The starting design was a 126-residue nanobody, modelled against a polymerase nucleotidyl transferase domain-containing protein.

Target sequence, possibly a single domain: MDERVREIIKRIVEEADPDKVILFGSRAKGEGTKWSDYDICVLKSDRVKRNELEKRIYLKLFGIGVPVDIIVETMDRFEELKGNKFLIYHEIARYGRTIYEK

Starting nanobody: EVQLVESGGGVVQPGGSLRLSCAASGFTLSDYNMYWYRQAAGIERELIASITRLGVIGYVDSVKGRFTISRDNSENTMYLQMNSLRAEDTGLYYCAKSARSLRRGKIPGRDRYSVWGQGTLVTVSS

Predicted structure:
Amino acid sequence: MDERVREIIKRIVEEADPDKVILFGSRAKGEGTKWSDYDICVLKSDRVKRNELEKRIYLKLFGIGVPVDIIVETMDRFEELKGNKFLIYHEIARYGRTIYEK
Amino acid sequence: EVQLVESGGGVVQPGGSLRLSCAASGFTLSDYNMYWYRQAAGIERELIASITRLGVIGYVDSVKGRFTISRDNSENTMYLQMNSLRAEDTGLYYCAKSARSLRRGKIPGRDRYSVWGQGTLVTVSS
Repeated sequence: MDERVREIIKRIVEEADPDKVILFGSRAKGEGTKWSDYDICVLKSDRVKRNELEKRIYLKLFGIGVPVDIIVETMDRFEELKGNKFLIYHEIARYGRTIYEK
Repeated sequence: EVQLVESGGGVVQPGGSLRLSCAASGFTLSDYNMYWYRQAAGIERELIASITRLGVIGYVDSVKGRFTISRDNSENTMYLQMNSLRAEDTGLYYCAKSARSLRRGKIPGRDRYSVWGQGTLVTVSS
């Protein structure tokens, strides 16, 4: 497992206590470079203030040396929306790689 | 065509200030996360500051309190105000945009790749 991915998981778990964490985007497709963003979807079962948690996770991760993009969503809403090809959740479901699950 | 052009670099003495600009064309800057990197001679680029599409700002510890990232959406330009400059701030400064806009609920259009500028040189010497 990539050392940066291990550190990302550690910091997200400490900050958010997520139910599931999915890596998506170019790194999940094997198309990324060492300069590519880490695109990360953080799923929680309970309702949360998604933008506030995204901010906290973003700041917790900033020091890892590469850029990150964070989407926080509930498990229920992710399942509801993942079939819609016009939404980012479809890409996450189709090409994402689960890197943590409780 | 998507482009980023950095400017504002130069030679300054320790304690001095510079303001870097990152002019964007071909995309709306505020739809993306934007980044400042720097690269000193002989080492890899390091991420030093970022501003997300939602306005969340992050800095590495070595620049926090001295550098301020901002953006002007009407000019489609991001800035890095650098104060209290030190010799270790010498390097080539790049801006970059994220590969995609992470607007909740929609996949962005066709612009799905990271973009880098050519860099602007900052030299801090006495």

Residues are numbered sequentially along each chain, without an antibody numbering scheme. All structures were computed, and the effects on binding are estimates that no experiment has checked.

The nanobody's CDR2 lay against a target helix, with Ser50, Thr52 and Val56 gathered around the target's Tyr58. In CDR3, Arg100 and Arg104 formed salt bridges to target Glu91 and Glu54, while Leu102 rested on target Phe24, Asp69 and Ile71. CDR1 met target Pro67 and Asp69, and the framework reached target Lys34, Trp35 and Phe62. Each step made swaps in the baseline, the best nanobody up to that point.

## Step 1: Y35E and A99S

With Y35E and A99S, the nanobody was predicted to bind far more weakly. Tyr35 in CDR1 had rested on target Pro67, and the backbone of Ala99 in CDR3 had hydrogen-bonded to target Asp37. The variant could not be placed reliably. Glutamate would be a poor substitute for a ring against proline, although neither swap was tested alone.

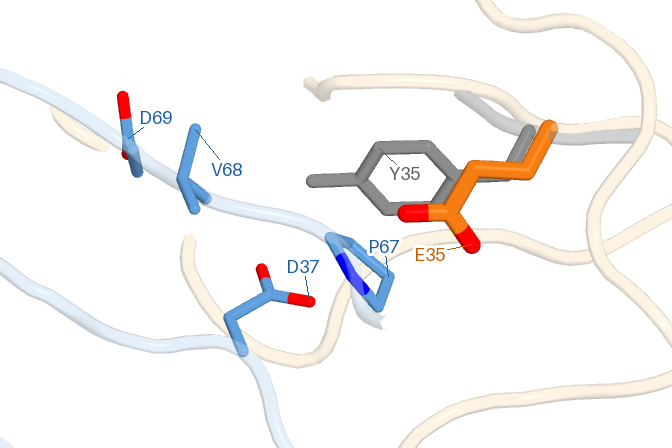
Y35E beside target Asp37, Pro67, Val68 and Asp69, with the old side chain gray, the new one orange and target residues blue. The close-ups each come from a single predicted structure, whose polar contacts are dashed; only those that persist from model to model count as bonds in the text.

## Step 2: N33H and T52D

The predicted effect of N33H with T52D was strongly negative. Asn33 in CDR1 had hydrogen-bonded to target Asp69, and Thr52 in CDR2 had leaned on target Tyr58. No dependable pose emerged, so a disrupted hydrogen bond and a buried charge remained only possible causes.

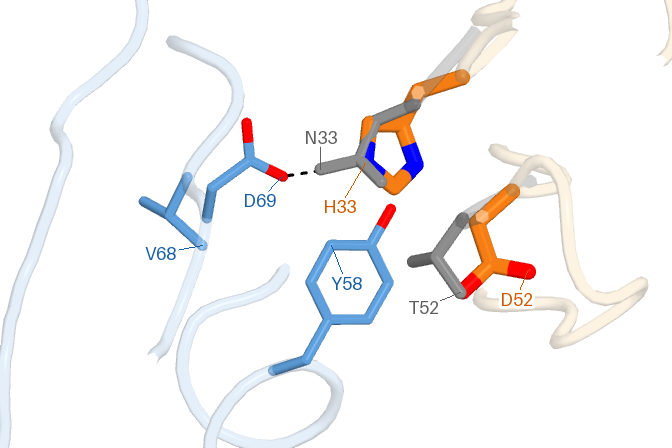
N33H and T52D with target Tyr58, Val68 and Asp69.

## Step 3: S98L and R104Y

The CDR3 swaps S98L and R104Y were predicted to weaken binding. Ser98 had only grazed the target, whereas Arg104 had bonded to target Asn51 and Glu54. Tyrosine cannot form a salt bridge, and leucine may have suited the nearby target aspartates poorly, but the new arrangement was uncertain.

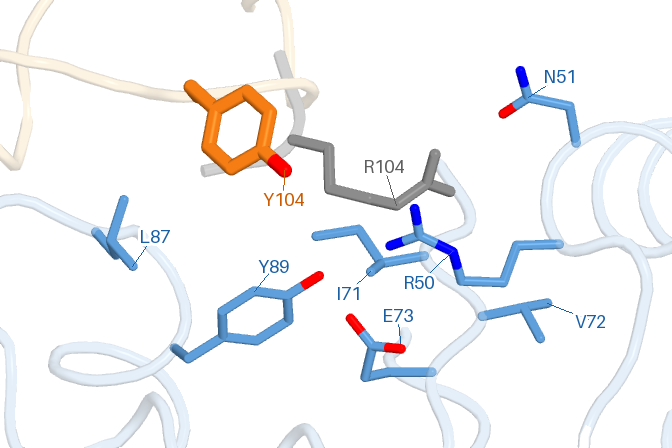
R104Y near target Arg50, Asn51, Ile71 and Tyr89.

## Step 4: N33D and Y59E

Together, N33D and Y59E were predicted to be harmful. The first put a negative charge where Asn33 had bonded to target Asp69, which suggested repulsion. The second replaced a CDR2 tyrosine that merely brushed target Phe62. Without a trustworthy pose, the cause stayed open.

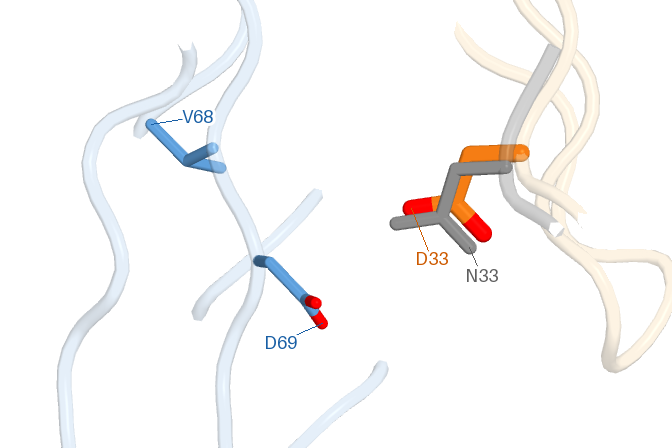
N33D beside target Val68 and Asp69.

## Step 5: S98N

S98N was predicted to leave binding about the same. Ser98 had made only faint contact with target Asp37 and Asp69, and the longer asparagine reached Asp37 with a hydrogen bond. That bond may simply have replaced one to water. The starting design remained the baseline.

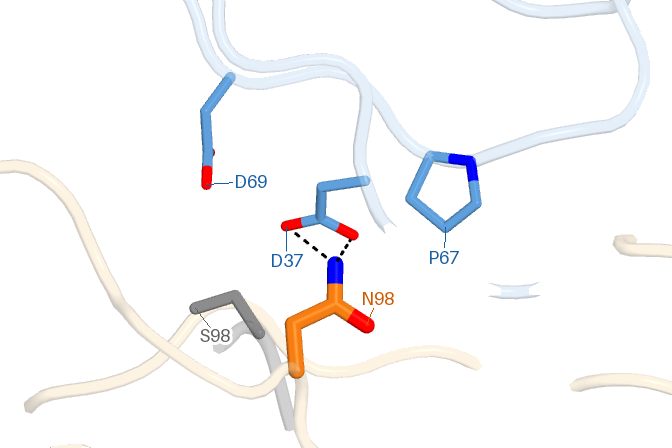
S98N with target Asp37, Pro67 and Asp69.

## Step 6: I107K

The CDR3 swap I107K was predicted to be harmless but brought no gain, and it was not kept. Like isoleucine, lysine lay against target Phe86, and it added a hydrogen bond between their backbones. Its long hydrocarbon stem probably stood in for the nonpolar side chain.

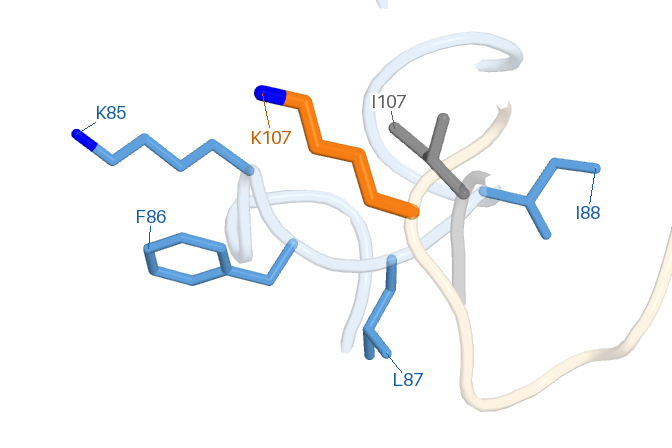
I107K beside target Lys85, Phe86, Leu87 and Ile88.

## Step 7: G58A and K106R

A nanobody carrying G58A and K106R was predicted to bind more tightly and became the baseline. In CDR2, Gly58 had hardly reached target Phe62. Alanine's methyl group now settled against that ring, as did the binder's Ser50, although Leu102 lost contact with target Phe24. In CDR3, Arg106 only skimmed target Phe86, Leu87 and Ile88, as lysine had. Closer packing around Phe62 was a plausible explanation, but the two contributions were not separated.

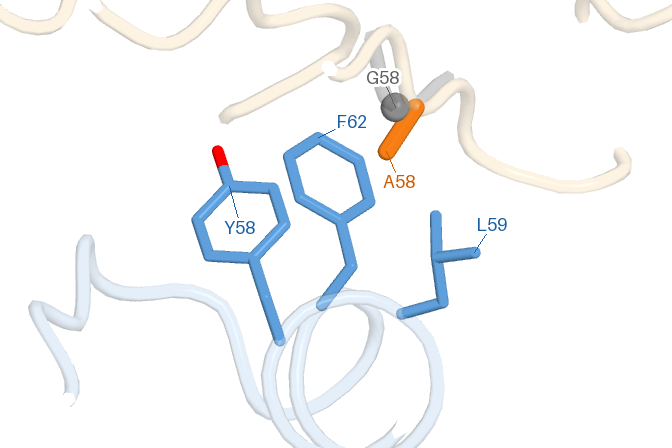
G58A with target Tyr58, Leu59 and Phe62.

## Step 8: N33W and G105A

N33W with G105A was predicted to weaken binding. Trp33 pressed against target Asp69 without asparagine's hydrogen bond, while position 105 in CDR3 stayed marginal. That loop gained contacts with target Leu87 and Ile88, but framework Trp116 parted from target Trp35. A bulky ring may have been a poor partner for the carboxylate.

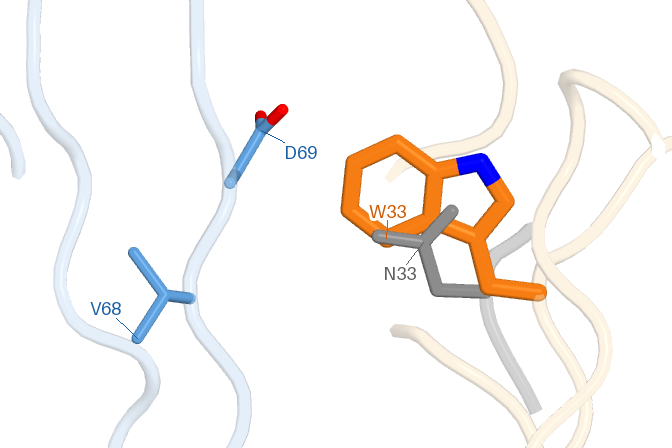
N33W beside target Val68 and Asp69.

## Step 9: Y113F

The predicted effect of Y113F was neutral, and the baseline stood. Neither ring at this CDR3 position held a steady contact with the target. Elsewhere in the loop, Arg106 met target Ile71 and took over from Arg104 both the salt bridge to target Glu54 and the place near the positive target Arg50.

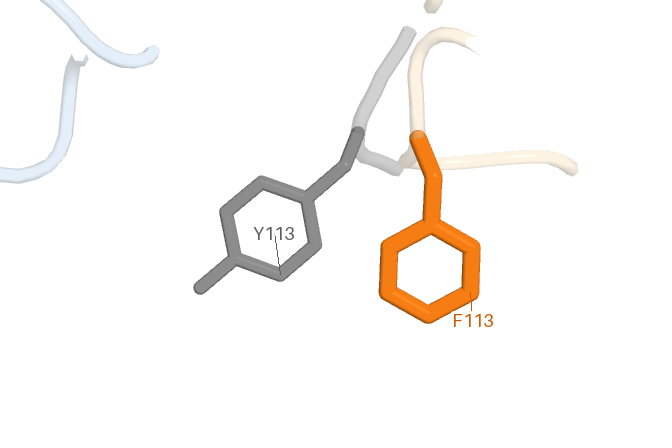
Y113F, with no target residue close enough to draw.

## Step 10: R104H

R104H was predicted to strengthen binding and was carried forward. Arg104 had paired with target Glu54 while lying against the like-charged target Arg50. His104 made no lasting contact. Instead Arg106, also close to Arg50, formed the salt bridge and rested on target Ile71. The site may have suited one arginine better than two competing ones. A similar handover in step 9 had brought no gain, however, so the contacts explained this only partly.

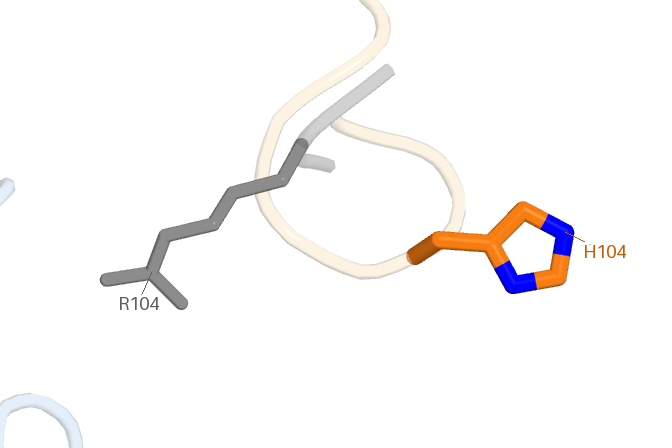
R104H, with the old binder laid onto the new pose and no target residue near enough to draw.

## Step 11: R112K

R112K was predicted to be harmful. In this baseline, Arg112 of CDR3 formed a salt bridge with target Glu91. Lysine found no stable partner, and the bridge from Arg53 in CDR2 to target Asp69 also disappeared. With the charge unchanged, arginine's longer reach and broader hydrogen-bonding group probably mattered.

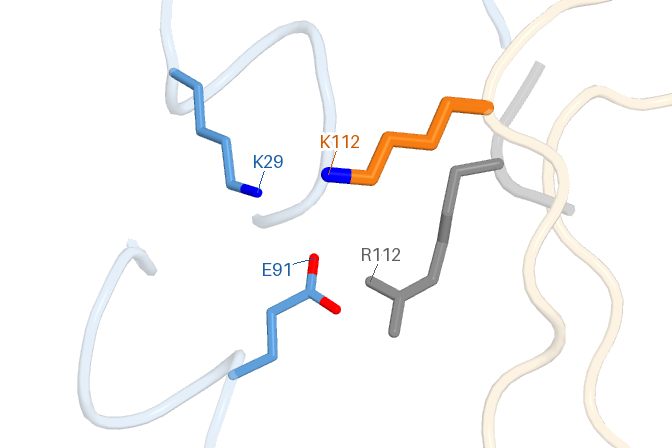
R112K with target Lys29 and Glu91.

## Step 12: A58G and R106K

Reversing step 7 through A58G and R106K was predicted to weaken binding greatly. Gly58 and Ser50 lost their packing against target Phe62. Arg106 had by now built a network, bridging to target Glu54, lying against Ile71 and Tyr89, and hydrogen-bonding to Tyr89 and the backbones of Val72 and Ile88. Lysine kept only the backbone bond to Ile88, which needs no particular side chain. A new contact between binder Leu54 and target Lys55 evidently did not compensate.

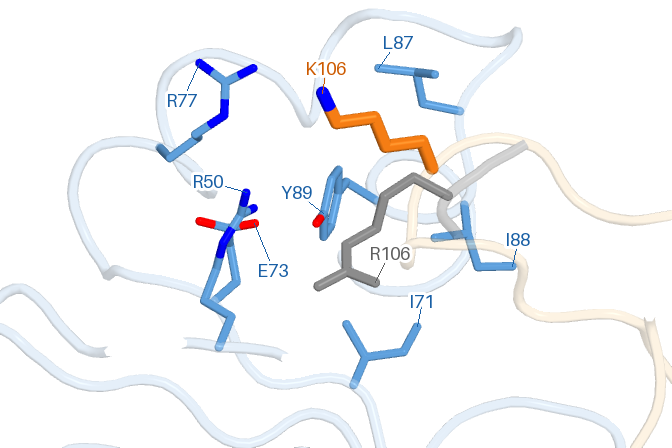
R106K among target Arg50, Ile71, Ile88 and Tyr89.

## Step 13: R53K and Y59R

The CDR2 swaps R53K and Y59R had a strongly negative predicted effect. Lys53 lost the salt bridge to target Asp69, while Arg59, like the tyrosine before it, scarcely met target Phe62. The missing bridge was the visible change, but the added charge at position 59 could also have contributed.

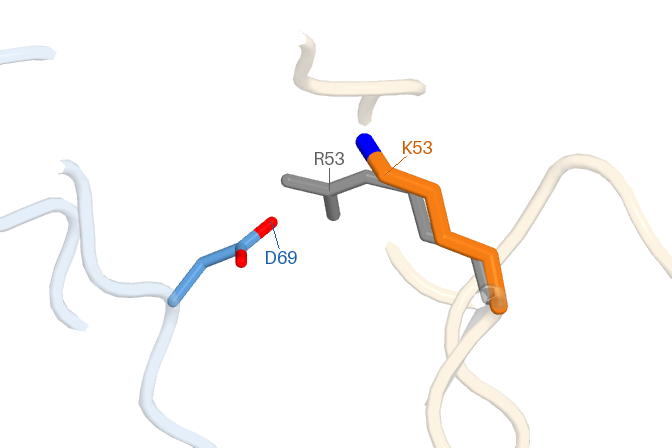
R53K beside target Asp69.

## Step 14: R53K and P108A

With R53K and P108A, the design was predicted to bind more weakly. This time Lys53 kept the bridge to target Asp69. In CDR3, Pro108 had nestled against target Leu87 and Ile88, whereas alanine made a backbone hydrogen bond to target Phe86. Losing proline's nonpolar contact and rigidity may have outweighed that bond.

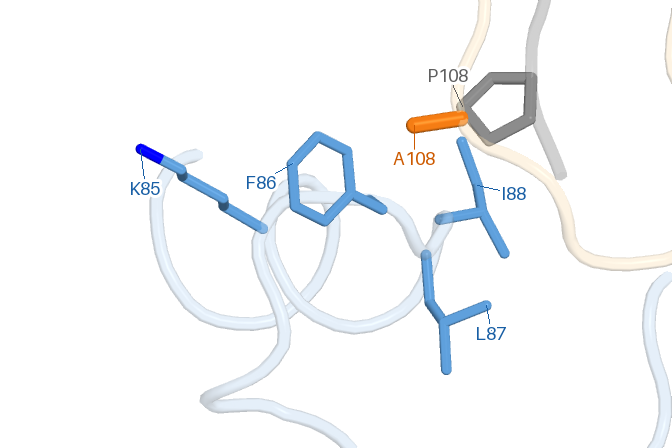
P108A with target Lys85, Phe86, Leu87 and Ile88.

## Step 15: P108Y

P108Y alone was predicted to be harmful. Tyrosine gave up proline's contacts with target Leu87 and Ile88 without gaining steady ones of its own, and the binder's Arg106 came away from target Ile71. This suggested that proline both fitted the nonpolar patch and shaped the loop around it.

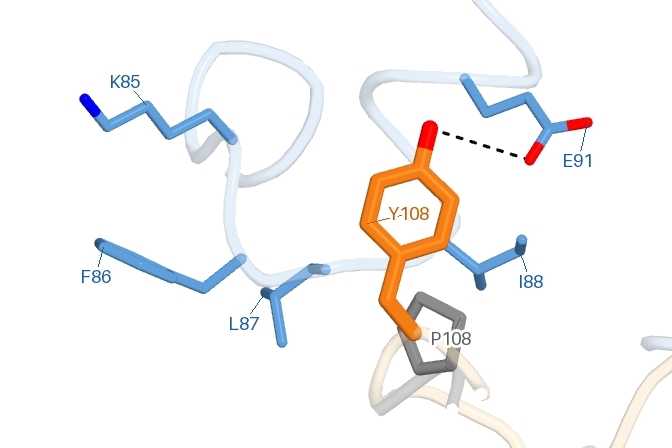
P108Y near target Phe86, Leu87, Ile88 and Glu91.

## Step 16: L102Y and R112K

L102Y combined with R112K was predicted to be helpful, and both entered the baseline. Tyr102 lay against target Ile71 and Ile88, as leucine had. Lys112 lost the bridge to target Glu91 and sat near the like-charged target Lys29. Because R112K alone had been unfavorable on the same baseline, the gain pointed to L102Y, whose larger ring perhaps covered the two isoleucines more fully.

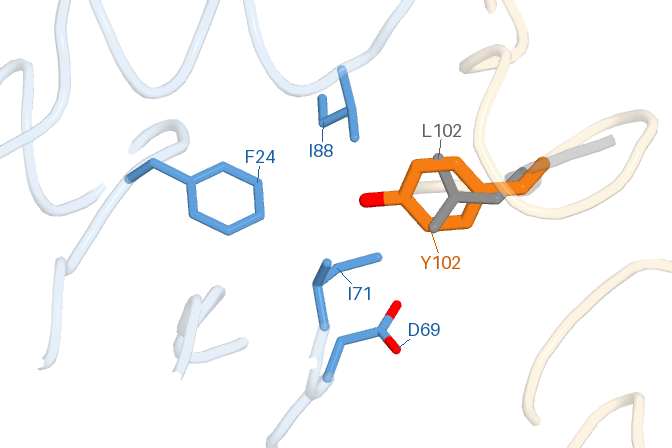
L102Y with target Phe24, Asp69, Ile71 and Ile88.

## Step 17: A58Y and R106V

After A58Y and R106V, the nanobody was predicted to bind much more weakly. Its placement was unreliable, leaving two possible reasons. Tyrosine may have been too large for alanine's space beside target Phe62, and valine could not reproduce arginine's side-chain bonds to target Glu54, Val72 and Tyr89.

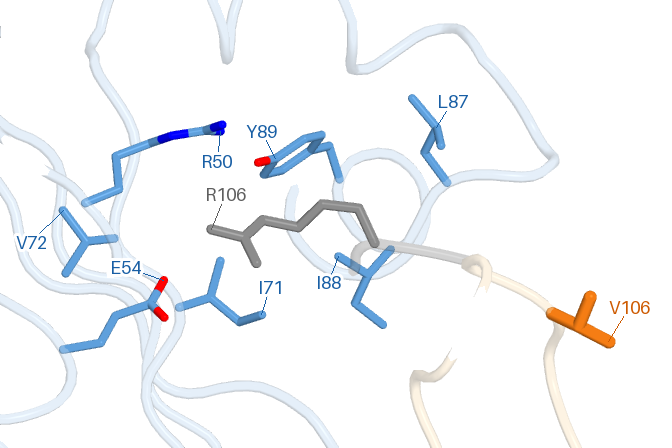
R106V, with the variant laid onto the earlier design's pose, near target Arg50, Glu54, Ile71, Val72 and Tyr89.

## Step 18: A58M and S98P

A58M with S98P was predicted to be very harmful. Ala58 had fitted against target Phe62, and Ser98 had lightly touched target Asp37. The variant gave no credible pose. Methionine might have crowded the ring, or proline might have distorted the base of CDR3.

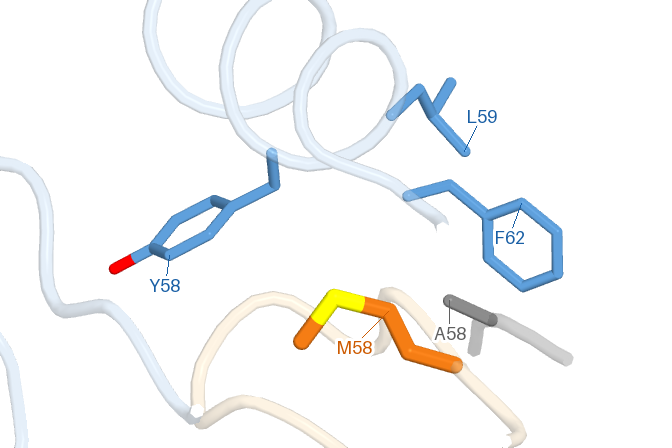
A58M with target Tyr58, Leu59 and Phe62.

## Step 19: Y113F

On this baseline, Y113F was predicted to weaken binding and was set aside. Again neither residue engaged the target steadily, so the contacts did not explain the difference from step 9.

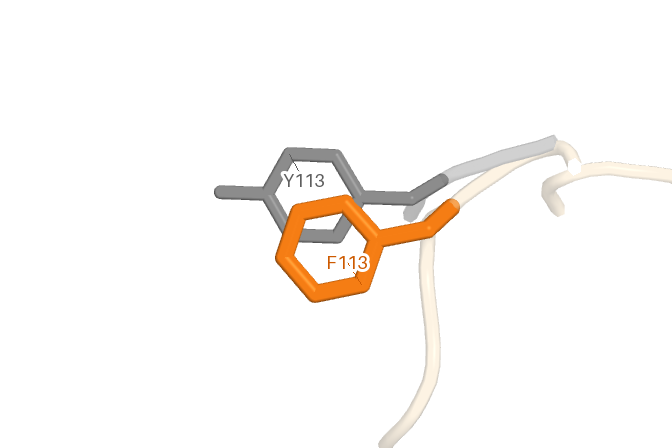
Y113F, with no target residue within drawing range.

## The resulting design

The best design came from step 16. It carried G58A, L102Y, R104H, K106R and R112K, and was predicted to bind far more tightly than the start, with a confidently modelled interface.

Final nanobody: EVQLVESGGGVVQPGGSLRLSCAASGFTLSDYNMYWYRQAAGIERELIASITRLGVIAYVDSVKGRFTISRDNSENTMYLQMNSLRAEDTGLYYCAKSARSYRHGRIPGRDKYSVWGQGTLVTVSS

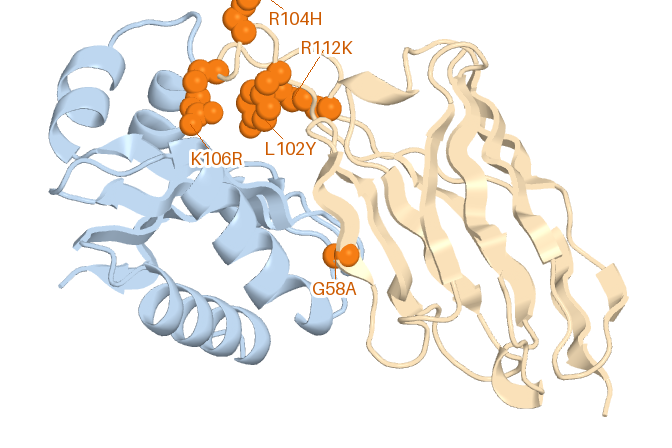
The final complex, with the target pale blue, the binder pale orange and side chains that differ from the start as orange spheres.

The predictions favored close packing around the target's Tyr58 and Phe62, supplied by the binder's Leu47, Ser50, Thr52, Val56, Val60 and a small alanine at 58. In CDR3 they favored tyrosine at 102 and proline at 108 against the nonpolar patch of target Ile71, Leu87 and Ile88. Arginines served the target's acidic residues: Arg53 met Asp69, Arg100 met Asp39 and Glu91, and Arg106 met Glu54 amid several hydrogen bonds, with histidine preferred to another arginine at 104. The binder's Tyr35 covered target Pro67, while framework Glu44, Arg45 and Trp116 held target Lys34 and Trp35.

The predictions argued against acidic residues at binder positions 33, 35 and 52, large rings at 33, bulky side chains at 58, and replacing Arg53 or Arg106, though all of that evidence came from paired swaps. Single swaps counted against tyrosine at 108 and, on the final baseline, phenylalanine at 113. Lysine at 112 was also disfavored on its own, despite its presence in the best design.